The binder covers a largely helical patch of a flavodoxin domain-containing protein from Clostridium. There, a loop bearing two neighbouring phenylalanines leads into a methionine-rich helix, with lysines and an arginine around the edges.

Target sequence: MEFKNRVLVYKSKYGSSKKYANWIKDELKCDIFEKDKISLKDLKRYDSIIYIGGVYSSSVKGFNSIIKNLDELKDKEIILIAVGSSLGNECEVNKIKEFNLKDNPKNIKLFYLRGGFDFENLKFFDKTAMKMLRNRLVNKDGVLTEEERFLLSCYEKPHDWTNKNNLKEILNYINRKSIKENNKIKIKC

The starting design is a three-helix minibinder of 63 residues: MSDEEKDKLADELLNDYIDSVNKDPEKVAEIFKRAKEYFSDDDVERFVDVATFILEDIKREQQ

Folding the sequences together gives this model.
Amino acid sequence: MEFKNRVLVYKSKYGSSKKYANWIKDELKCDIFEKDKISLKDLKRYDSIIYIGGVYSSSVKGFNSIIKNLDELKDKEIILIAVGSSLGNECEVNKIKEFNLKDNPKNIKLFYLRGGFDFENLKFFDKTAMKMLRNRLVNKDGVLTEEERFLLSCYEKPHDWTNKNNLKEILNYINRKSIKENNKIKIKC
Amino acid sequence: MSDEEKDKLADELLNDYIDSVNKDPEKVAEIFKRAKEYFSDDDVERFVDVATFILEDIKREQQ
Repeated sequence: MEFKNRVLVYKSKYGSSKKYANWIKDELKCDIFEKDKISLKDLKRYDSIIYIGGVYSSSVKGFNSIIKNLDELKDKEIILIAVGSSLGNECEVNKIKEFNLKDNPKNIKLFYLRGGFDFENLKFFDKTAMKMLRNRLVNKDGVLTEEERFLLSCYEKPHDWTNKNNLKEILNYINRKSIKENNKIKIKC
Repeated sequence: MSDEEKDKLADELLNDYIDSVNKDPEKVAEIFKRAKEYFSDDDVERFVDVATFILEDIKREQQ
């Protein structure tokens, strides 16, 4: 019985996205590639593409190459997993969706996973962005919210919030489709 | 160039871009020329994404 031919593609600068990618690979037994090691031609051979990338300032690292070529991938399921440092409330997730999925393509489903935050290990433009955010919070008139105080505290030491249990919703989404396809086949028998 | 020096250059380039975009296209071209000289293509792509996010955020605050 055919399940969707599936590939897992990841781009990880600081490690959290690779960590989640390996955990998903262990559960799904699908092909896995680093983003720079798979071509558009190879992607087109799959029915389903799971893309995992780090989120910095709402942008999912490396995903632009997929969205640029979306016309050639329109018949495929694309599962976009954004791995970010924040808790990922609805507003934040909507910003990520708007930034990366401008026209809200019907074949792309976005999930958010919490990664880590290590300010001193951030590089270049990612570090600049987080400095600017810190400065806005430090210079804010009035009382910081609980969320803002927590964010400022995160600059003081490395944090790793990755957890296999964070994958449950995504795996249920993937497996729910497989269960439905299997049930259709059983009914015909 | 060390990562510390690149971090400082990234600060400079991003601030210069924010100050120059929509005002000084020659400065913007110079900024990207410098970015491409010292940073990878991935990092230059990140520069554009970060700058776009910040400019949209500034516009919302001014409205």

Nothing here has been assayed: the structures and all effects on binding are a model's predictions. Each variant edits the best binder so far, called the reference, and is compared with it.

Should the leucine 13 to glutamate variant be considered a downgrade from the reference?

Prediction: Yes, a large downgrade. Leu13, in the binder's first helix, rests against target Phe125. With glutamate there, the model cannot place the binder reliably, plausibly because burying a charge beside an aromatic ring is costly.

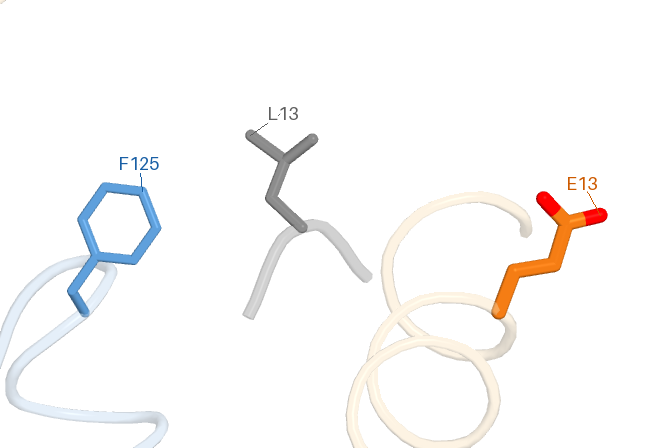
Leucine 13 to glutamate, overlaid on the earlier pose beside target Phe125, with the old side chain gray, the new one orange and the target blue. Here and below, any dashes link polar atoms that lie close in one sampled model; the description keeps to bonds found in a majority of the models.

Does arginine 46 to threonine leave binding intact?

Prediction: Yes, and it improves it. In the binder's third helix, Arg46 hydrogen-bonds to target Tyr56 and Ser59 and forms a salt bridge with Asp126. Threonine trades these for a hydrogen bond to target Lys61. A compact, neutral residue may suit this lysine-lined area better than a long, positive one. This variant becomes the reference.

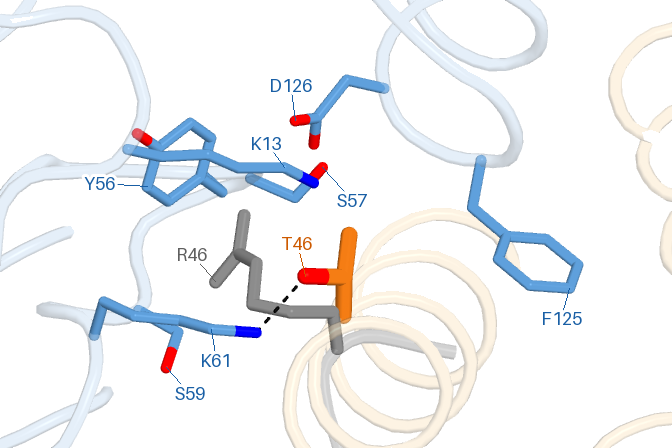
Arginine 46 to threonine, with target Tyr56, Ser59, Lys61 and Asp126.

Does combining aspartate 3 to glutamate, leucine 14 to methionine and phenylalanine 39 to tryptophan raise binding?

Prediction: It doesn't; it lowers it sharply. Binder position 3 loses its salt bridge to target Lys123. Met14 still meets target Thr128 and Met132, and Trp39, in a binder loop, still meets target Phe124 and Phe125. The larger ring may crowd its neighbours, but such similar contacts hardly explain the drop.

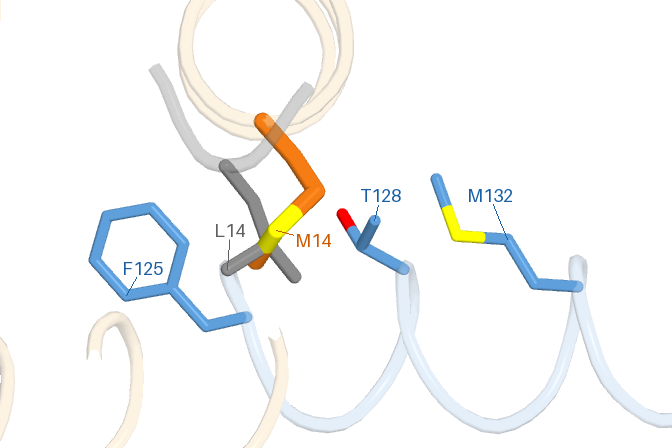
Leucine 14 to methionine, with target Phe125, Thr128 and Met132.

Is the variant with alanine 35 to valine and aspartate 57 to valine affinity-enhancing, affinity-reducing or neutral?

Prediction: Affinity-enhancing. Val35, in the binder's second helix, reaches target Phe125, where alanine had no lasting contact. Val57, in the third, gives up a salt bridge with target Arg136 to lie against Leu133. Both add nonpolar contact, so either could be responsible, and both are carried forward.

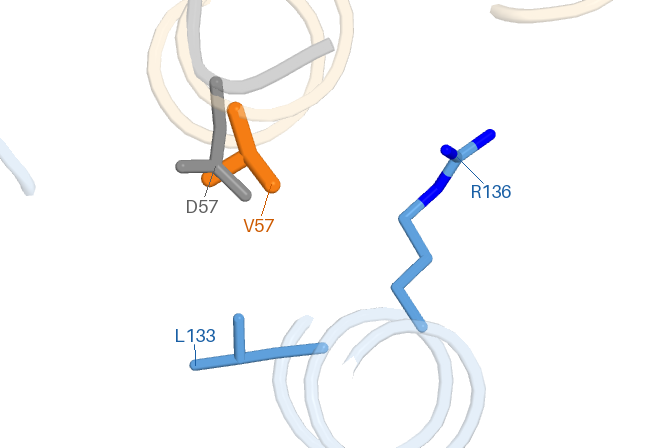
Aspartate 57 to valine near target Leu133 and Arg136, with the old binder overlaid on the new pose.

What happens to affinity when isoleucine 54 to methionine is introduced?

Prediction: Affinity holds steady. This third-helix position keeps its contacts with target Ala129 and Met132 and adds Leu133, while binder Phe53 loses touch with target Met130. The exchange looks roughly even, and the reference stays.

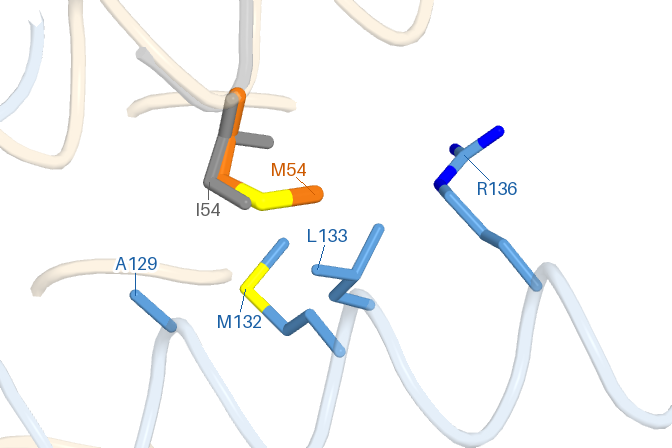
Isoleucine 54 to methionine, with target Ala129, Met132 and Leu133.

Is the variant with threonine 46 to asparagine and isoleucine 54 to tyrosine a downgrade from the reference?

Prediction: Yes, a downgrade. Binder Asn46 hydrogen-bonds to target Asp126 instead of Lys61. Binder Tyr54 leaves target Ala129 for Arg136, and binder Val57 parts from target Leu133. Tyrosine may be too bulky to let the helices sit closely, though either edit could be at fault.

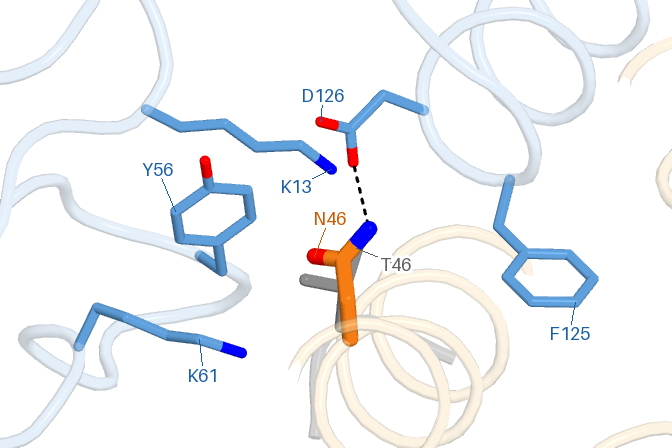
Threonine 46 to asparagine, with target Lys61 and Asp126.

Does threonine 46 to histidine leave binding intact?

Prediction: No, it impairs binding. Histidine keeps the hydrogen bond to target Lys61, adds one to Asp126 and leans on Tyr56. Meanwhile, binder Ile18, Glu45 and Val50 lose contact with target Met132, Lys61 and Ala129, respectively. The ring seems to win local contacts at the expense of the wider fit.

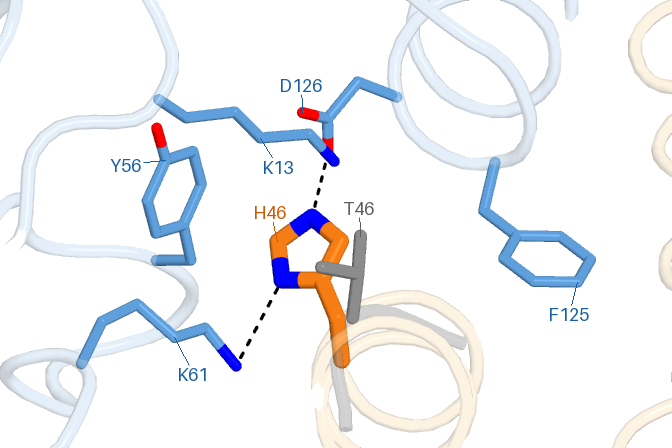
Threonine 46 to histidine, with target Tyr56, Lys61 and Asp126.

Does threonine 46 to arginine, together with phenylalanine 53 to tyrosine, raise binding?

Prediction: It doesn't; it lowers it. Arginine regains its salt bridge to target Asp126, while Tyr53, in the binder's third helix, swaps target Met130 for Ser57. The result agrees with the earlier preference for threonine, although the added hydroxyl may also contribute.

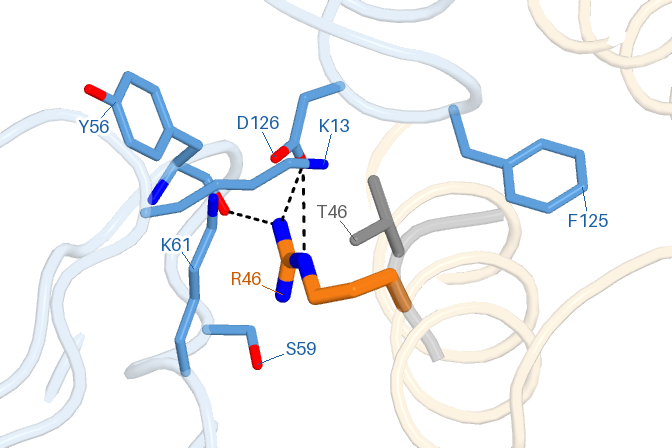
Threonine 46 to arginine, with target Tyr56, Lys61 and Asp126.

How should we classify the variant with aspartate 3 to histidine, phenylalanine 47 to leucine and glutamate 56 to glycine: affinity-enhancing, affinity-reducing or neutral?

Prediction: Neutral. Binder His3 stays against target Phe124 without the salt bridge to Lys123. Leu47, in the binder's third helix, still offers target Phe125 a hydrophobic partner, and binder Glu56 was only grazing target Ser57. These changes appear tolerable together, but they are not kept.

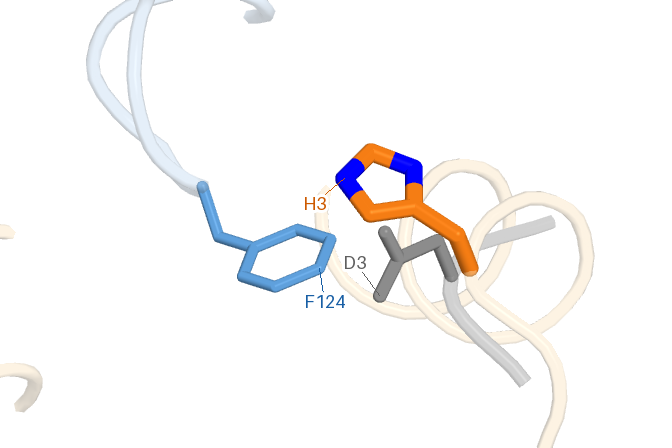
Aspartate 3 to histidine near target Phe124, with the old binder overlaid on the new pose.

What happens to affinity with aspartate 3 to glutamate and leucine 14 to lysine?

Prediction: Affinity falls steeply. Binder Glu3 preserves the salt bridge to target Lys123. Leu14, in the binder's first helix, lies across target Thr128, Ala129 and Met132; lysine loses the Ala129 contact and brings a charge to that mostly nonpolar surface. That is a plausible cause, though Glu3 also appeared in an earlier steep loss.

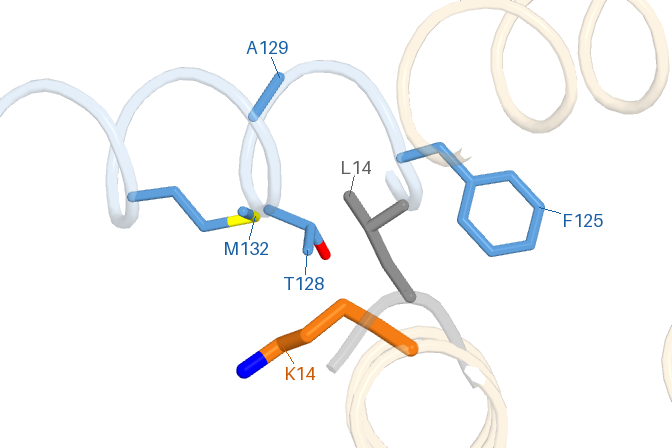
Leucine 14 to lysine, with target Thr128, Ala129 and Met132.

Should alanine 10 to proline with aspartate 11 to serine count as a downgrade?

Prediction: Yes, a severe one. In the reference, binder Ala10 nestles against target Phe124 and Phe125, while binder Asp11 hydrogen-bonds to target Thr128 and pairs with Lys131. The variant yields no dependable complex. Proline, lacking a backbone amide hydrogen, may distort the first helix, and serine cannot form the salt bridge.

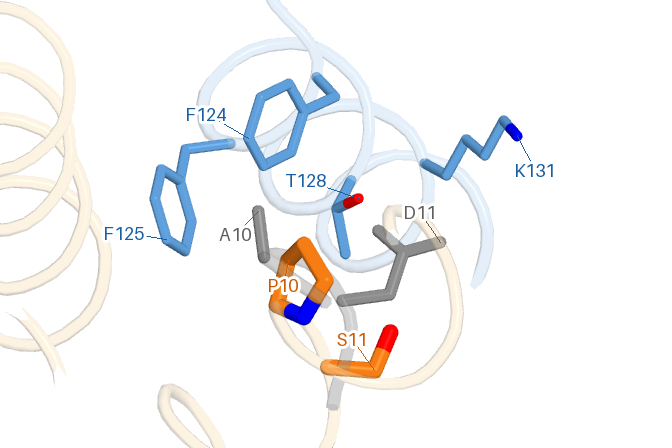
Alanine 10 to proline and aspartate 11 to serine, with target Phe124, Phe125, Thr128 and Lys131.

Do aspartate 7 to glutamate and aspartate 11 to serine leave binding intact?

Prediction: No, they impair it. Binder position 7 exchanges a hydrogen bond to the backbone of target Phe124 for a salt bridge with Lys127. Binder Ser11 only brushes target Thr128, without aspartate's hydrogen bonds or its pairing with Lys131. Losing that polar anchor probably matters, though neither edit is tested alone.

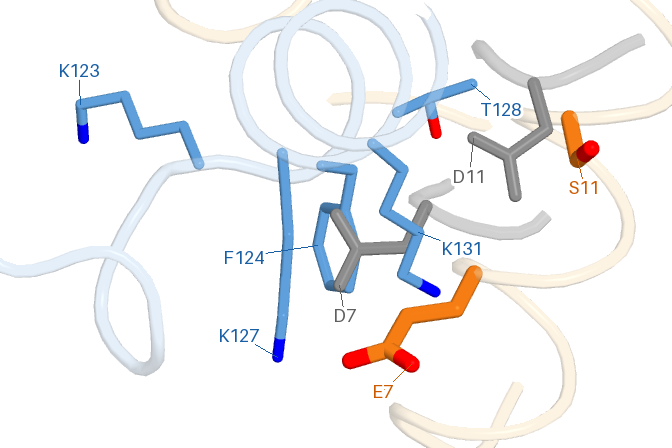
Aspartate 7 to glutamate and aspartate 11 to serine, with target Phe124, Lys127, Thr128 and Lys131.

Does phenylalanine 39 to histidine, paired with aspartate 43 to tyrosine, raise binding?

Prediction: It doesn't; it lowers it greatly. Binder Phe39 normally covers target Phe124 and Phe125, and binder Asp43 pairs with target Lys13. The model finds no convincing arrangement for the variant, perhaps because histidine is too polar for the phenylalanines, or because tyrosine replaces a useful charge with bulk.

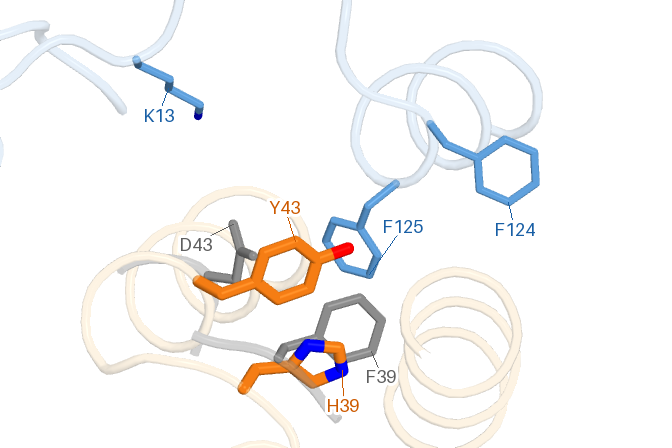
Aspartate 43 to tyrosine and phenylalanine 39 to histidine, with target Lys13, Phe124 and Phe125.

Is the combination of aspartate 7 to alanine, valine 50 to alanine and isoleucine 54 to methionine affinity-enhancing, affinity-reducing or neutral?

Prediction: Affinity-enhancing. Binder Ala7 still touches target Phe124, without the hydrogen bond. In the third helix, Ala50 keeps target Phe125 but releases Ala129, and Met54 retains target Ala129 and Met132. Binder Thr46 now meets target Phe125 and Asp126, and binder Asp49 pairs with target Lys13. Methionine alone was neutral, so the smaller side chains may let the binder settle differently. All three edits enter the reference.

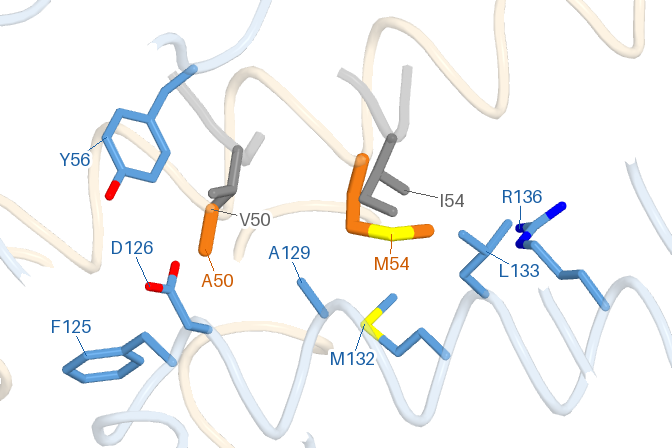
Isoleucine 54 to methionine and valine 50 to alanine, with target Phe125, Ala129 and Met132.

What happens to affinity when phenylalanine 39 to tryptophan, phenylalanine 47 to valine and alanine 50 to glycine are introduced?

Prediction: Affinity falls sharply. All three original side chains touch target Phe125, and the variant has no trustworthy placement. Enlarging one wall of this pocket while shrinking others probably spoils its shape, and glycine can also loosen a helix.

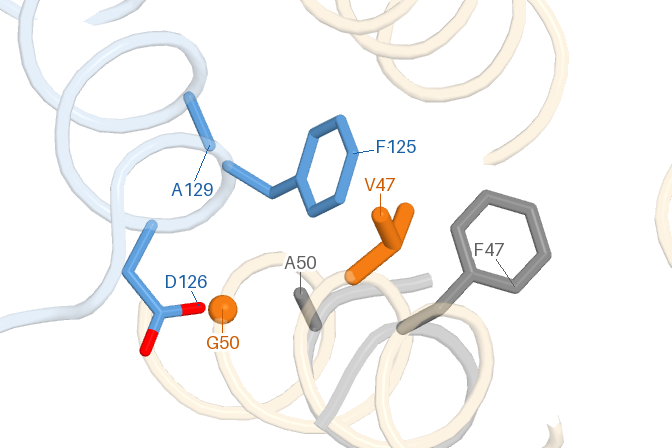
Alanine 50 to glycine and phenylalanine 47 to valine, with target Phe125, Asp126 and Ala129.

Is alanine 50 to valine with isoleucine 58 to threonine a downgrade from the reference?

Prediction: Yes, a downgrade. Binder Val50 adds contact with target Tyr56 and Ala129, but binder Thr46 and Asp49 lose target Asp126 and Lys13, respectively. Near the binder's end, Thr58 scarcely reaches target Arg136, where isoleucine sat against it. Valine may prop the helix away, or the weaker contact at 58 may be responsible.

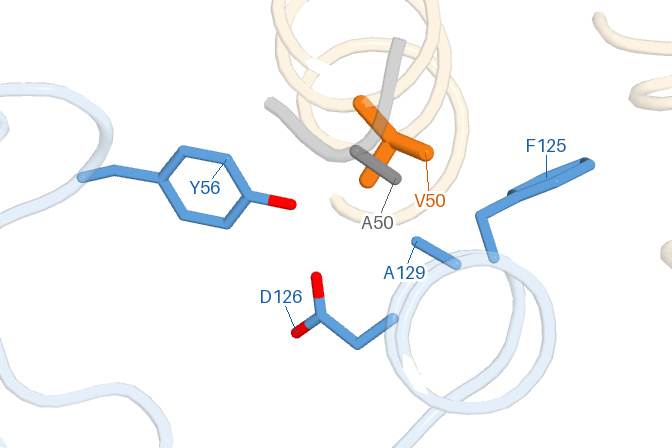
Alanine 50 to valine, with target Tyr56, Phe125, Asp126 and Ala129.

Do lysine 6 to asparagine, alanine 10 to aspartate and phenylalanine 39 to tryptophan leave binding intact?

Prediction: No, they impair it severely. The original residues all touch target Phe124, and the model cannot settle on a complex for the variant. Aspartate would press a charge against the target's phenylalanines, a likely penalty, although the other edits may share the blame.

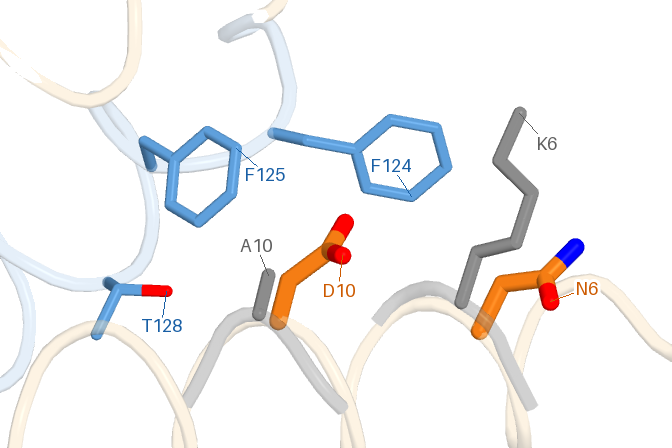
Alanine 10 to aspartate and lysine 6 to asparagine, overlaid on the earlier pose with target Phe124, Phe125 and Thr128.

The best design overall is predicted to be far better than the start. It carries aspartate 7 to alanine, alanine 35 to valine, arginine 46 to threonine, valine 50 to alanine, isoleucine 54 to methionine and aspartate 57 to valine.

Final sequence: MSDEEKAKLADELLNDYIDSVNKDPEKVAEIFKRVKEYFSDDDVETFVDAATFMLEVIKREQQ

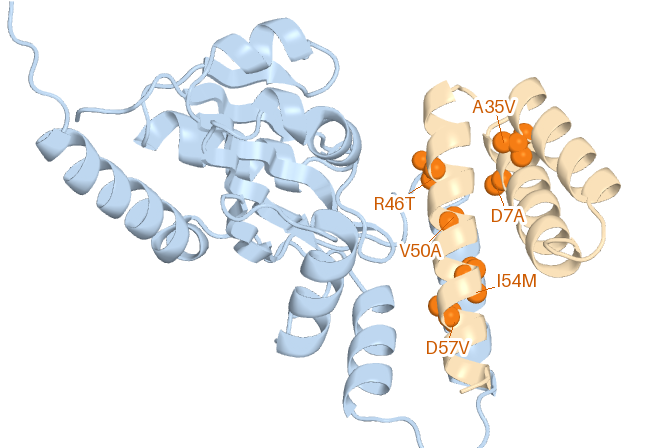
The final complex, with the target pale blue, the binder pale orange and side chains that differ from the start as orange spheres.

The predictions favor a snug nonpolar pocket around target Phe124 and Phe125, built from small residues at binder positions 10 and 50, valine at 35, phenylalanine at 39 and a sizeable hydrophobic residue at 47. Along the target helix, they favor hydrophobic side chains at binder positions 14, 53, 54, 57 and 58, covering target Ala129, Met130, Met132, Leu133 and Arg136.

At the rim, the favored design places a compact threonine at binder position 46 and sets acids opposite positive charges: binder Asp11 faces target Lys131, binder Glu45 and Asp49 face target Lys61, and binder Glu61 faces target Arg136.

Although much of the evidence comes from combined edits, the predictions argue against charges at binder positions 10, 13 and 14, proline or glycine in the helices lining the pocket, serine at 11, tryptophan or histidine at 39, and bulky residues at 46, even when they make extra hydrogen bonds.